User: How does this 90-residue minibinder sit on its target, the FAD assembly factor SdhE from Paracoccus?

Target: METPENRLKRLRMRSWRRGMKEMDLILGPFADAELAGLTDALLADYEQLLAENDQDLYRWIVARSRHEAAGPEALSALLDRIAASAFGRFGPDDRHFTNMPAKTRAD

Starting design: SEEEREVELFARVLREVKEELEELDRRAERELEGIDKDELDRLADAGNLEGLSPREAAHLYIYAGYYGEAYRRLRRRLRRERERRERERQ

Predicted complex (target, then binder):
Amino acid sequence: METPENRLKRLRMRSWRRGMKEMDLILGPFADAELAGLTDALLADYEQLLAENDQDLYRWIVARSRHEAAGPEALSALLDRIAASAFGRFGPDDRHFTNMPAKTRAD
Amino acid sequence: SEEEREVELFARVLREVKEELEELDRRAERELEGIDKDELDRLADAGNLEGLSPREAAHLYIYAGYYGEAYRRLRRRLRRERERRERERQ
């Protein structure tokens, strides 16, 4: 049985390890900063979002940052939040990466 | 719009550093040599992170370390470019 904590760890890992560098660097920091604050319903939507193709996701996220409708309607709230996180002036701080052990930071 | 400028900046900076980030990926892969990465991903997808061996756990943290470094480099370059554009607007 998956605990809530292990669910968040799994989703963070899936967010950081995509297959397209743009999406690694958009979803990974978003997940570390915001997943713990999502409702269970939004987390389920996020799991659905992670199943989408990376090139489609990138295109949708870019369109949402320009206030254009794109992507599945059920994911629109998340796509808007992800776009704001990735392209806003105040992106996530890299100090909040919970998957990064302190010993591995080179500087 | 400000959002359009930030998207353009992100794409440009990422393109400029992409080879650098790919080198970090290659270094991560070398450190993970001999580990079945597909099995690691399967265990994590099944939510079985508490069952990982110490070696498997270390490899997940190595990935996180290299991805964190990639993100820091991207953010540093974005910050420098924003500061440059602010000066030019004055």

Reply: The binder's first helix lays V7 and F10 against target F87 and pairs D25 with target K21. Its second helix and the following loop meet the target between N6 and R17, while its third helix reaches target W16, L25 and P29. All structures and binding effects here are computed, not measured. Each mutant is built on, and compared with, the best so far: the working design.

User: In what direction, if any, would V7→I/G68→D move binding?

Reply: Downward, by prediction. Binder V7 rests against target V62 and F87, while G68 only grazes target F97 and M100. The mutant cannot be placed reliably, so neither substitution can be singled out. The starting design stays.

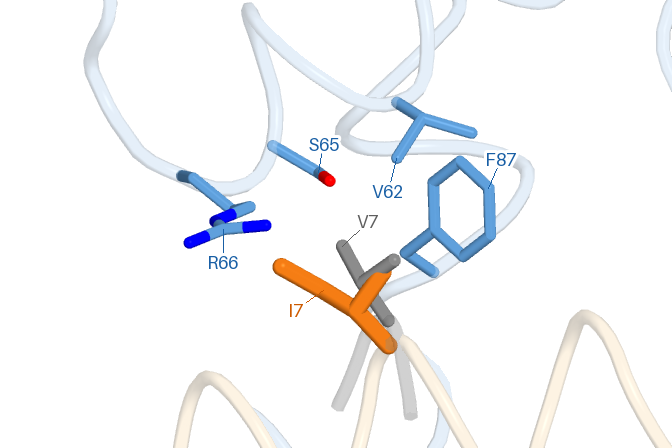
V7→I near target V62, S65, R66 and F87, with the old side chain gray, the new one orange and target residues blue. Dashes in these pictures mark polar contacts in a single prediction; the text follows the consensus of the predictions, so the two can differ.

User: Is the L49→F mutant a weaker or stronger partner?

Reply: Stronger, the predictions suggest, and it becomes the working design. In the binder's loop, L49 lies against target K9 and R10. Phenylalanine also reaches target N6, which gains a hydrogen bond to the backbone of binder G47. The broader ring probably covers this stretch of target helix better.

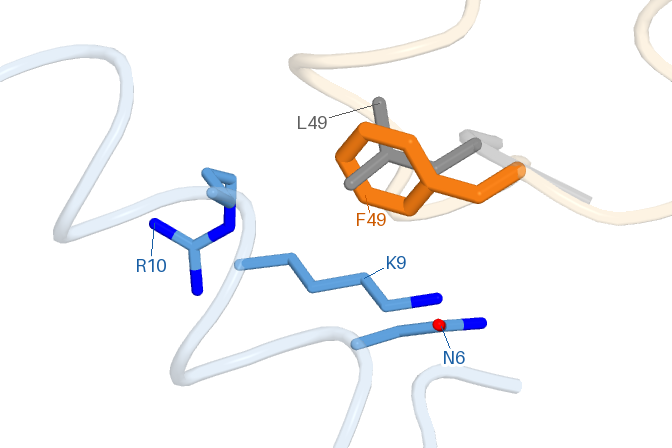
L49→F beside target N6, K9 and R10.

User: Say what G68→K does to the interaction.

Reply: Nothing notable is predicted, so it is not kept. Glycine at this third-helix position has no lasting partner. Lysine reaches target F97, but binder E3 leaves target S65, and the changes seem to bring no net benefit.

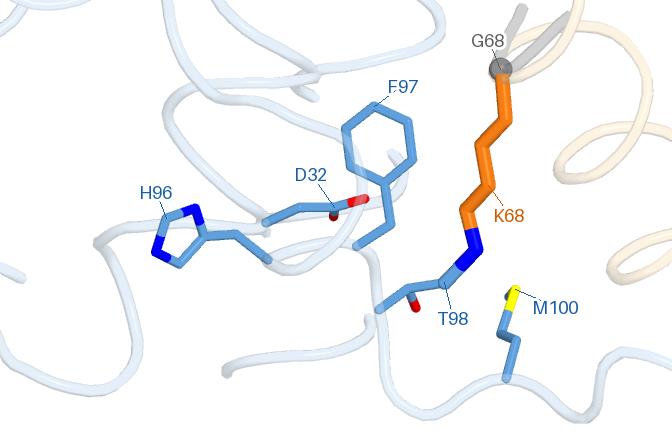
G68→K with target D32, H96, F97 and M100.

User: Could G47→Q weaken the interaction?

Reply: Yes, a large loss is expected, so glycine stays. The backbone of binder G47 hydrogen-bonds to target N6, and the mutant has no dependable placement. Glycine permits backbone angles that other residues resist, which this loop may need.

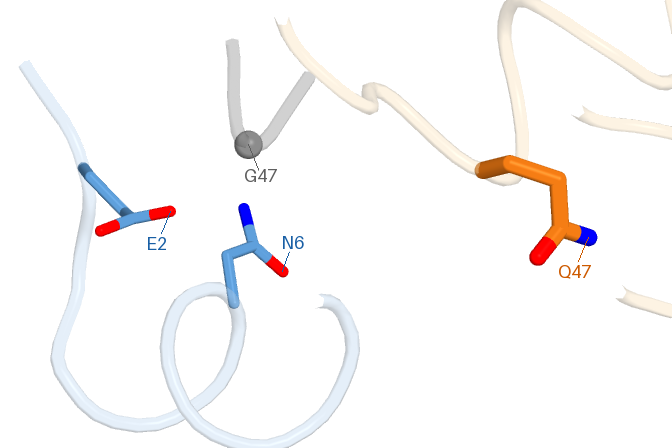
G47→Q overlaid on the earlier design's pose, near target E2 and N6.

User: If we swap in E3→I/R72→Q, does the binder hold on any differently?

Reply: Yes, it loses some hold in the prediction, and both are dropped. In the first helix, isoleucine touches target S65 just as E3 does. In the third, R72 lies against target D94, but glutamine finds no stable partner. Removing a positive charge beside that acid may hurt, though the pairing leaves the cause open.

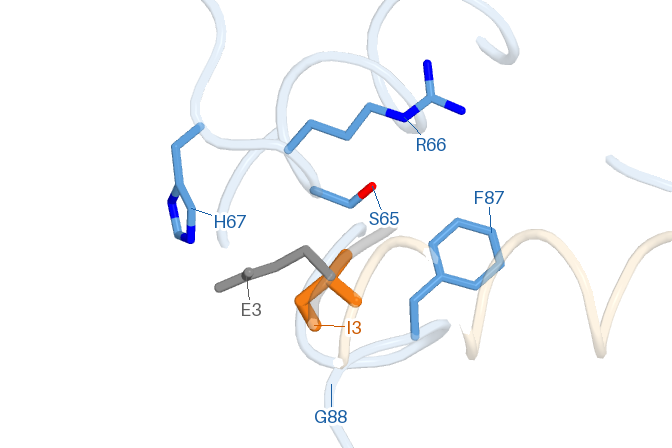
E3→I among target S65, R66, F87 and G88.

User: Which way, if any, would Y66→F/Y71→L move binding?

Reply: Sharply downward, as modelled, so both third-helix tyrosines stay. Y66 has no persistent target contact, whereas Y71 touches target L25, P29, P92 and D94 and hydrogen-bonds to the P92 backbone. Leucine lacks that reach and the hydroxyl, but the mutant's position is uncertain and either substitution could be responsible.

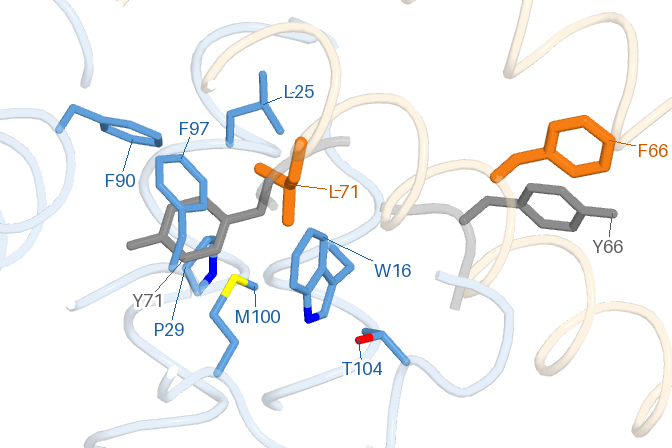
Y66→F/Y71→L with target W16, L25, P29 and F97.

User: Is the F49→E mutant a weaker or stronger partner?

Reply: Much weaker, by prediction, so F49 stays. Its ring covers target N6, K9 and R10, and with glutamate no convincing complex emerges. An acid might seem suited to lysine and arginine, but their long hydrocarbon stems apparently favor a nonpolar neighbor here.

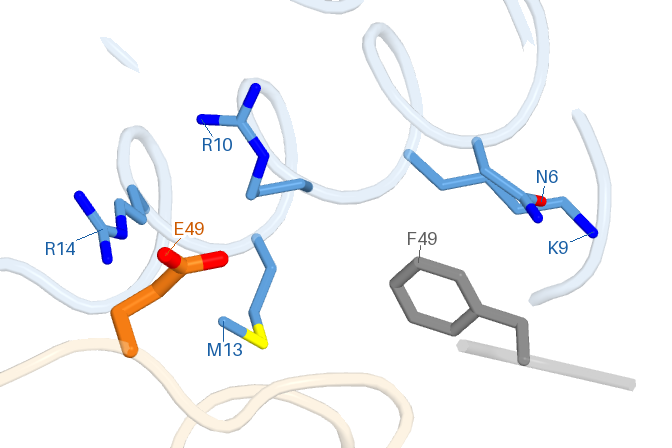
F49→E overlaid on the earlier design's pose, with target N6, K9 and R10.

User: Say what D25→A does to the interaction.

Reply: It is predicted to loosen it greatly and is set aside. D25, in the binder's first helix, forms a salt bridge with target K21. Alanine cannot, and the mutant has no clear binding arrangement, suggesting that this charge pair helps anchor the helix.

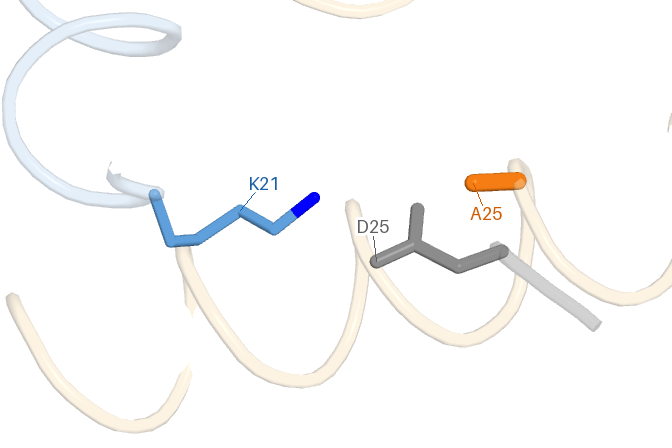
D25→A overlaid on the earlier design's pose, beside target K21.

User: Could E6→V/A46→Y weaken the interaction?

Reply: Yes, weakening is expected, and neither is kept. E6 in the first helix leans on target F87, while A46 in the second has no regular partner. The mutant's placement is too uncertain for contacts to explain the loss.

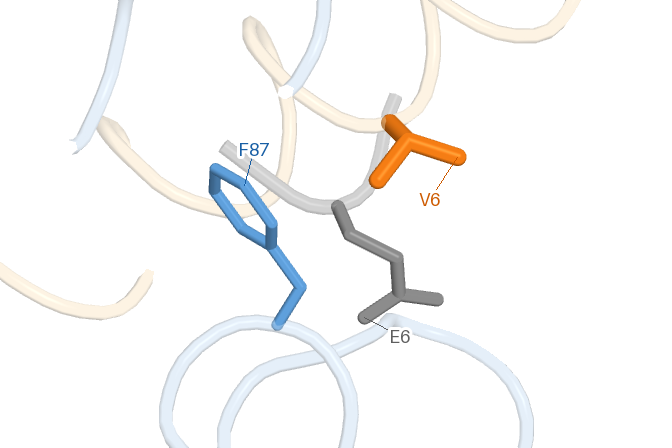
E6→V beside target F87.

User: With Y71→N/R75→I, does the binder hold on any differently?

Reply: Yes, its predicted hold is far poorer, so the working design stands. Both third-helix residues hydrogen-bond to the backbone of target P92, and Y71 also covers target L25 and P29. No trustworthy placement emerges for the mutant. Asparagine offers less nonpolar surface and isoleucine's side chain cannot hydrogen-bond, so either may contribute.

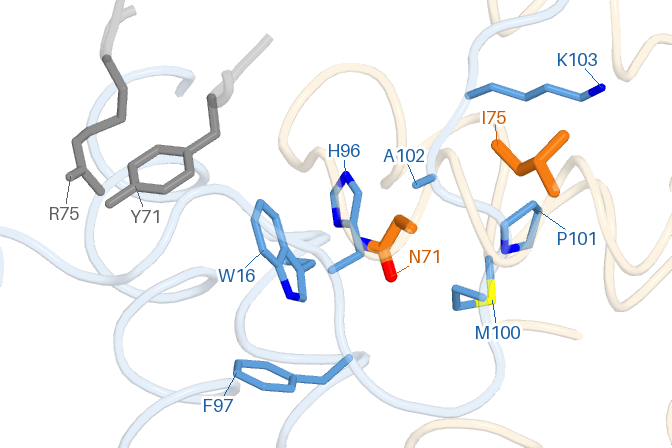
Y71→N/R75→I overlaid on the earlier design's pose, near target W16, H96, F97 and M100.

User: In what direction, if any, would R27→L move binding?

Reply: Downward, as computed, so R27 stays. Neither side chain at this first-helix position engages the target consistently. Yet the binder shifts, losing contacts that include the hydrogen bond from its E50 to target N6. The effect seems indirect.

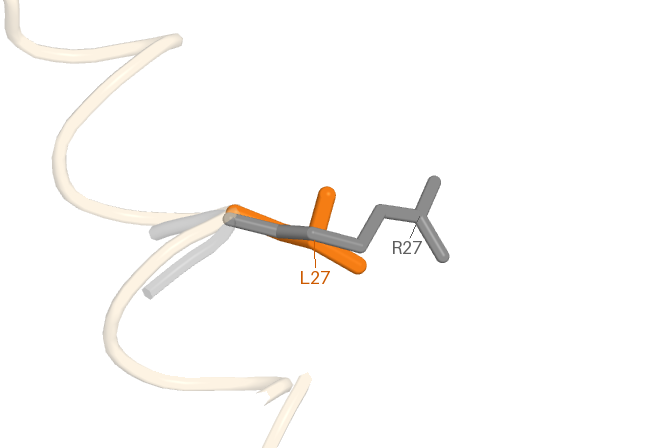
R27→L with the old binder overlaid on the new pose and no target residue close enough to draw.

User: Is the Y66→E mutant a weaker or stronger partner?

Reply: Far weaker in the prediction, and it is discarded. Binder Y66 has no lasting target contact and the mutant cannot be positioned with confidence, so contacts offer no explanation. The ring might support the binder's own fold.

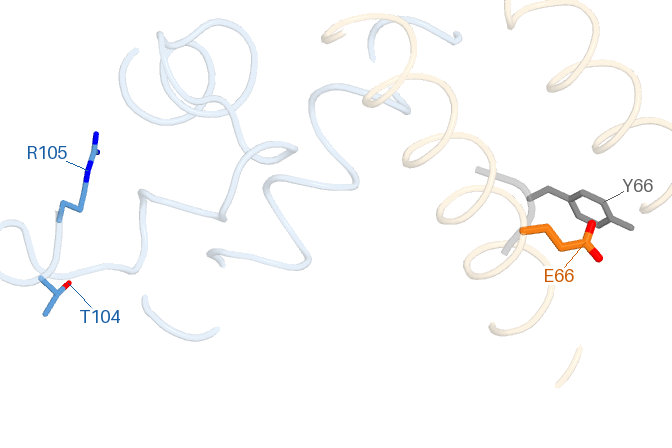
Y66→E near target T104 and R105.

User: Say what Y67→Q/G68→K does to the interaction.

Reply: It is predicted to tighten it greatly, making this the working design. Binder Y67 rests on target W16. Glutamine keeps that contact and adds hydrogen bonds to the W16 backbone and to target K21 and D24. The binder shifts, its K68 forms a salt bridge with target D32, and both K68 and Y71 meet target W16.

Since G68→K alone changes little, Y67→Q appears necessary for this gain, perhaps by satisfying polar groups and bringing the lysine within reach of its partner. Whether glutamine would suffice alone is unknown.

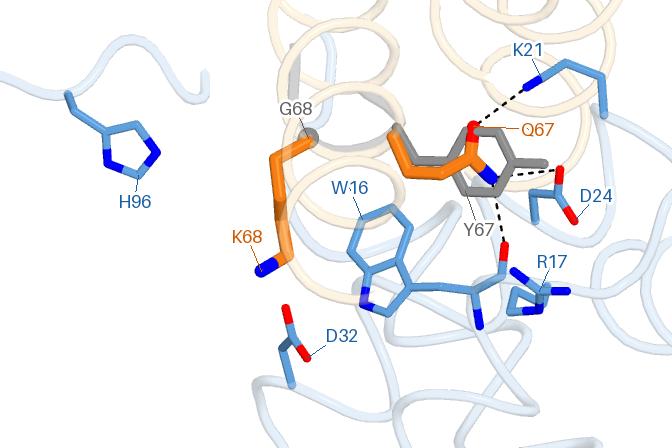
Y67→Q/G68→K with target W16, K21, D24 and D32.

User: Could F10→M/Y63→L weaken the interaction?

Reply: Yes, severe weakening is expected, so neither carries forward. F10 in the first helix sits against target E22, I26 and F87, and Y63 in the third against target R17. The mutant has no reliable fit. Both substitutions remove flat aromatic surfaces, which plausibly matters, but their effects cannot be separated.

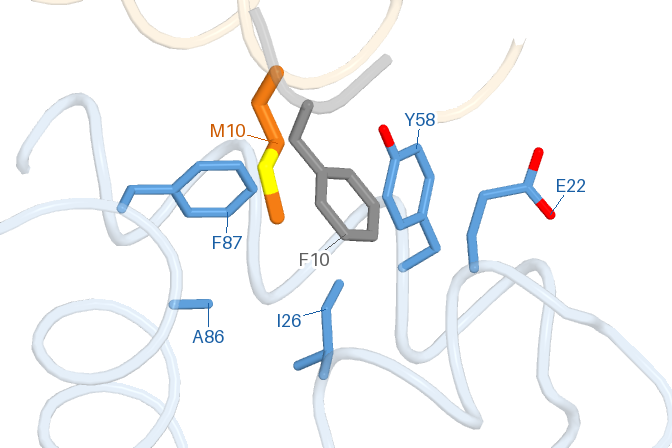
F10→M among target E22, I26, Y58 and F87.

User: If we swap in A11→Q/Q67→Y, does the binder hold on any differently?

Reply: Yes, it loses much of its modelled hold, and the pair is rejected. A11 in the first helix only brushes target Y58, while glutamine hydrogen-bonds to it. Tyrosine at binder position 67 touches target W16, R17 and D24 but lacks the hydrogen bonds of Q67, and the binder moves. This fits a role for those bonds, although A11→Q could also do harm.

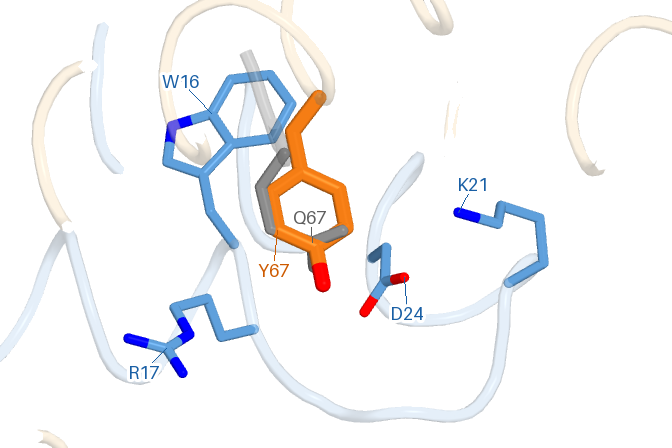
Q67→Y with target W16, R17, K21 and D24.

User: Which way, if any, would E22→A/Y61→E move binding?

Reply: Upward, by prediction, and both join the working design. These binder positions, in the first and third helices, have no sustained target contact before or after, so contacts do not explain the gain. Alanine and glutamate both suit helices, making an effect on the binder's fold one possibility.

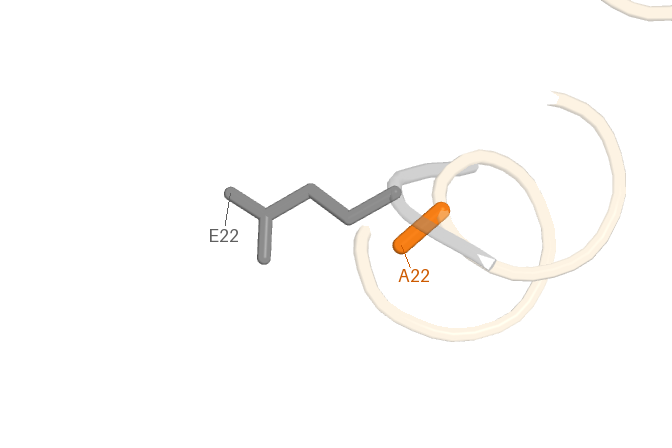
E22→A on the binder, with no target residue close enough to draw.

User: Is the L60→I mutant a weaker or stronger partner?

Reply: Apparently neither, as modelled, so L60 stays. Both side chains reach from the third helix to target M13. They match in size and are similarly nonpolar, and the different branching seems tolerated.

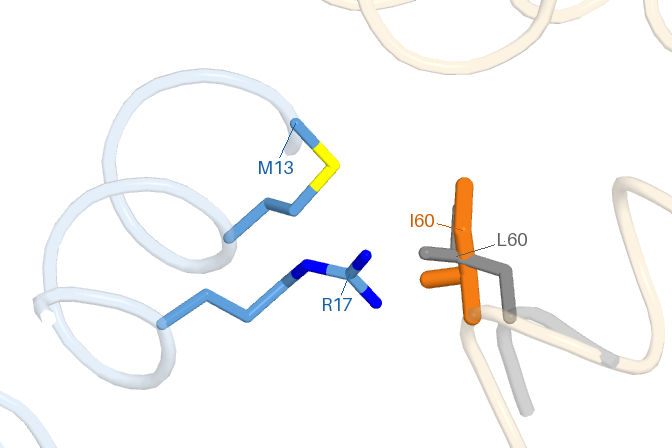
L60→I beside target M13 and R17.

User: Say what F49→H/Y71→M does to the interaction.

Reply: It is predicted to loosen it greatly and is not adopted. Histidine keeps the loop's contact with target K9 but gives up N6 and R10. Methionine still touches target W16, L25 and P29, as Y71 does. The binder also shifts, and its E6 leaves target F87. The smaller, more polar histidine is a plausible cause, but methionine may fit less well too.

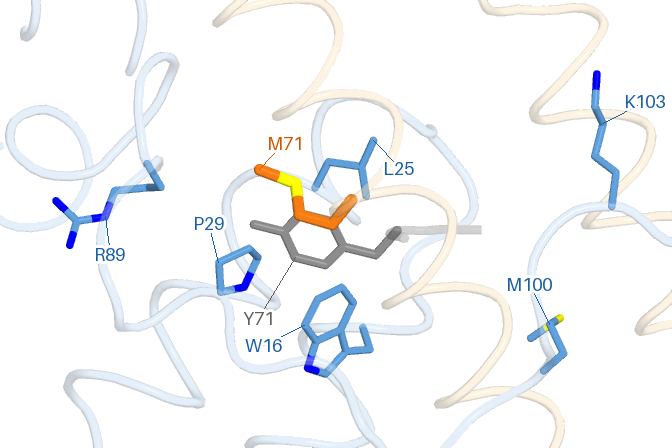
Y71→M with target W16, L25 and P29.

User: Which design comes out best overall?

Reply: The one carrying E22→A/L49→F/Y61→E/Y67→Q/G68→K. It is predicted to bind far better than the start, with a confidently modelled interface.

Final design: SEEEREVELFARVLREVKEELAELDRRAERELEGIDKDELDRLADAGNFEGLSPREAAHLEIYAGYQKEAYRRLRRRLRRERERRERERQ

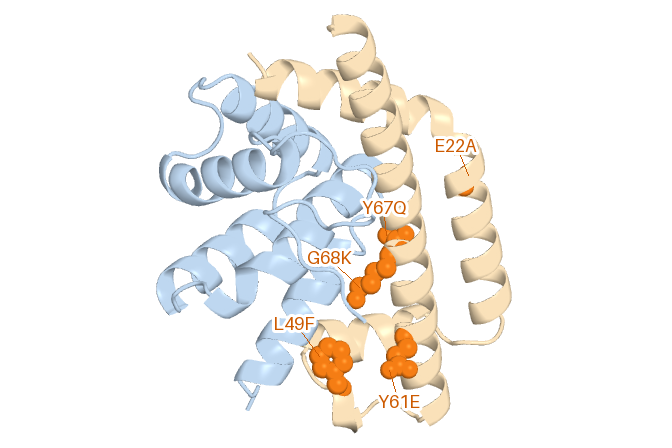
The whole final complex, with the target pale blue, the binder pale orange and side chains that differ from the start as orange spheres.

User: What does this target want from a binder?

Reply: The predictions favor a large nonpolar ring at binder position 49, across target N6, K9 and R10, with glycine nearby at 47. They favor an acid at binder position 25 for target K21. On the third helix, they favor glutamine at 67, hydrogen-bonding to target K21, D24 and the W16 backbone, together with lysine at 68 facing target D32.

They also support nonpolar packing from binder V7 and F10 around target F87, from Y63 on target R17, and from Y71 on target W16, L25 and P29, though that evidence comes from paired substitutions. Leucine or isoleucine serves at binder position 60, against target M13.

They disfavor glutamate at binder position 49 despite the positive charges nearby, glutamine in place of the loop's G47, and removing the charge of D25. They also caution against treating residues outside the interface as free to change, since binder R27→L and Y66→E both lower predicted binding.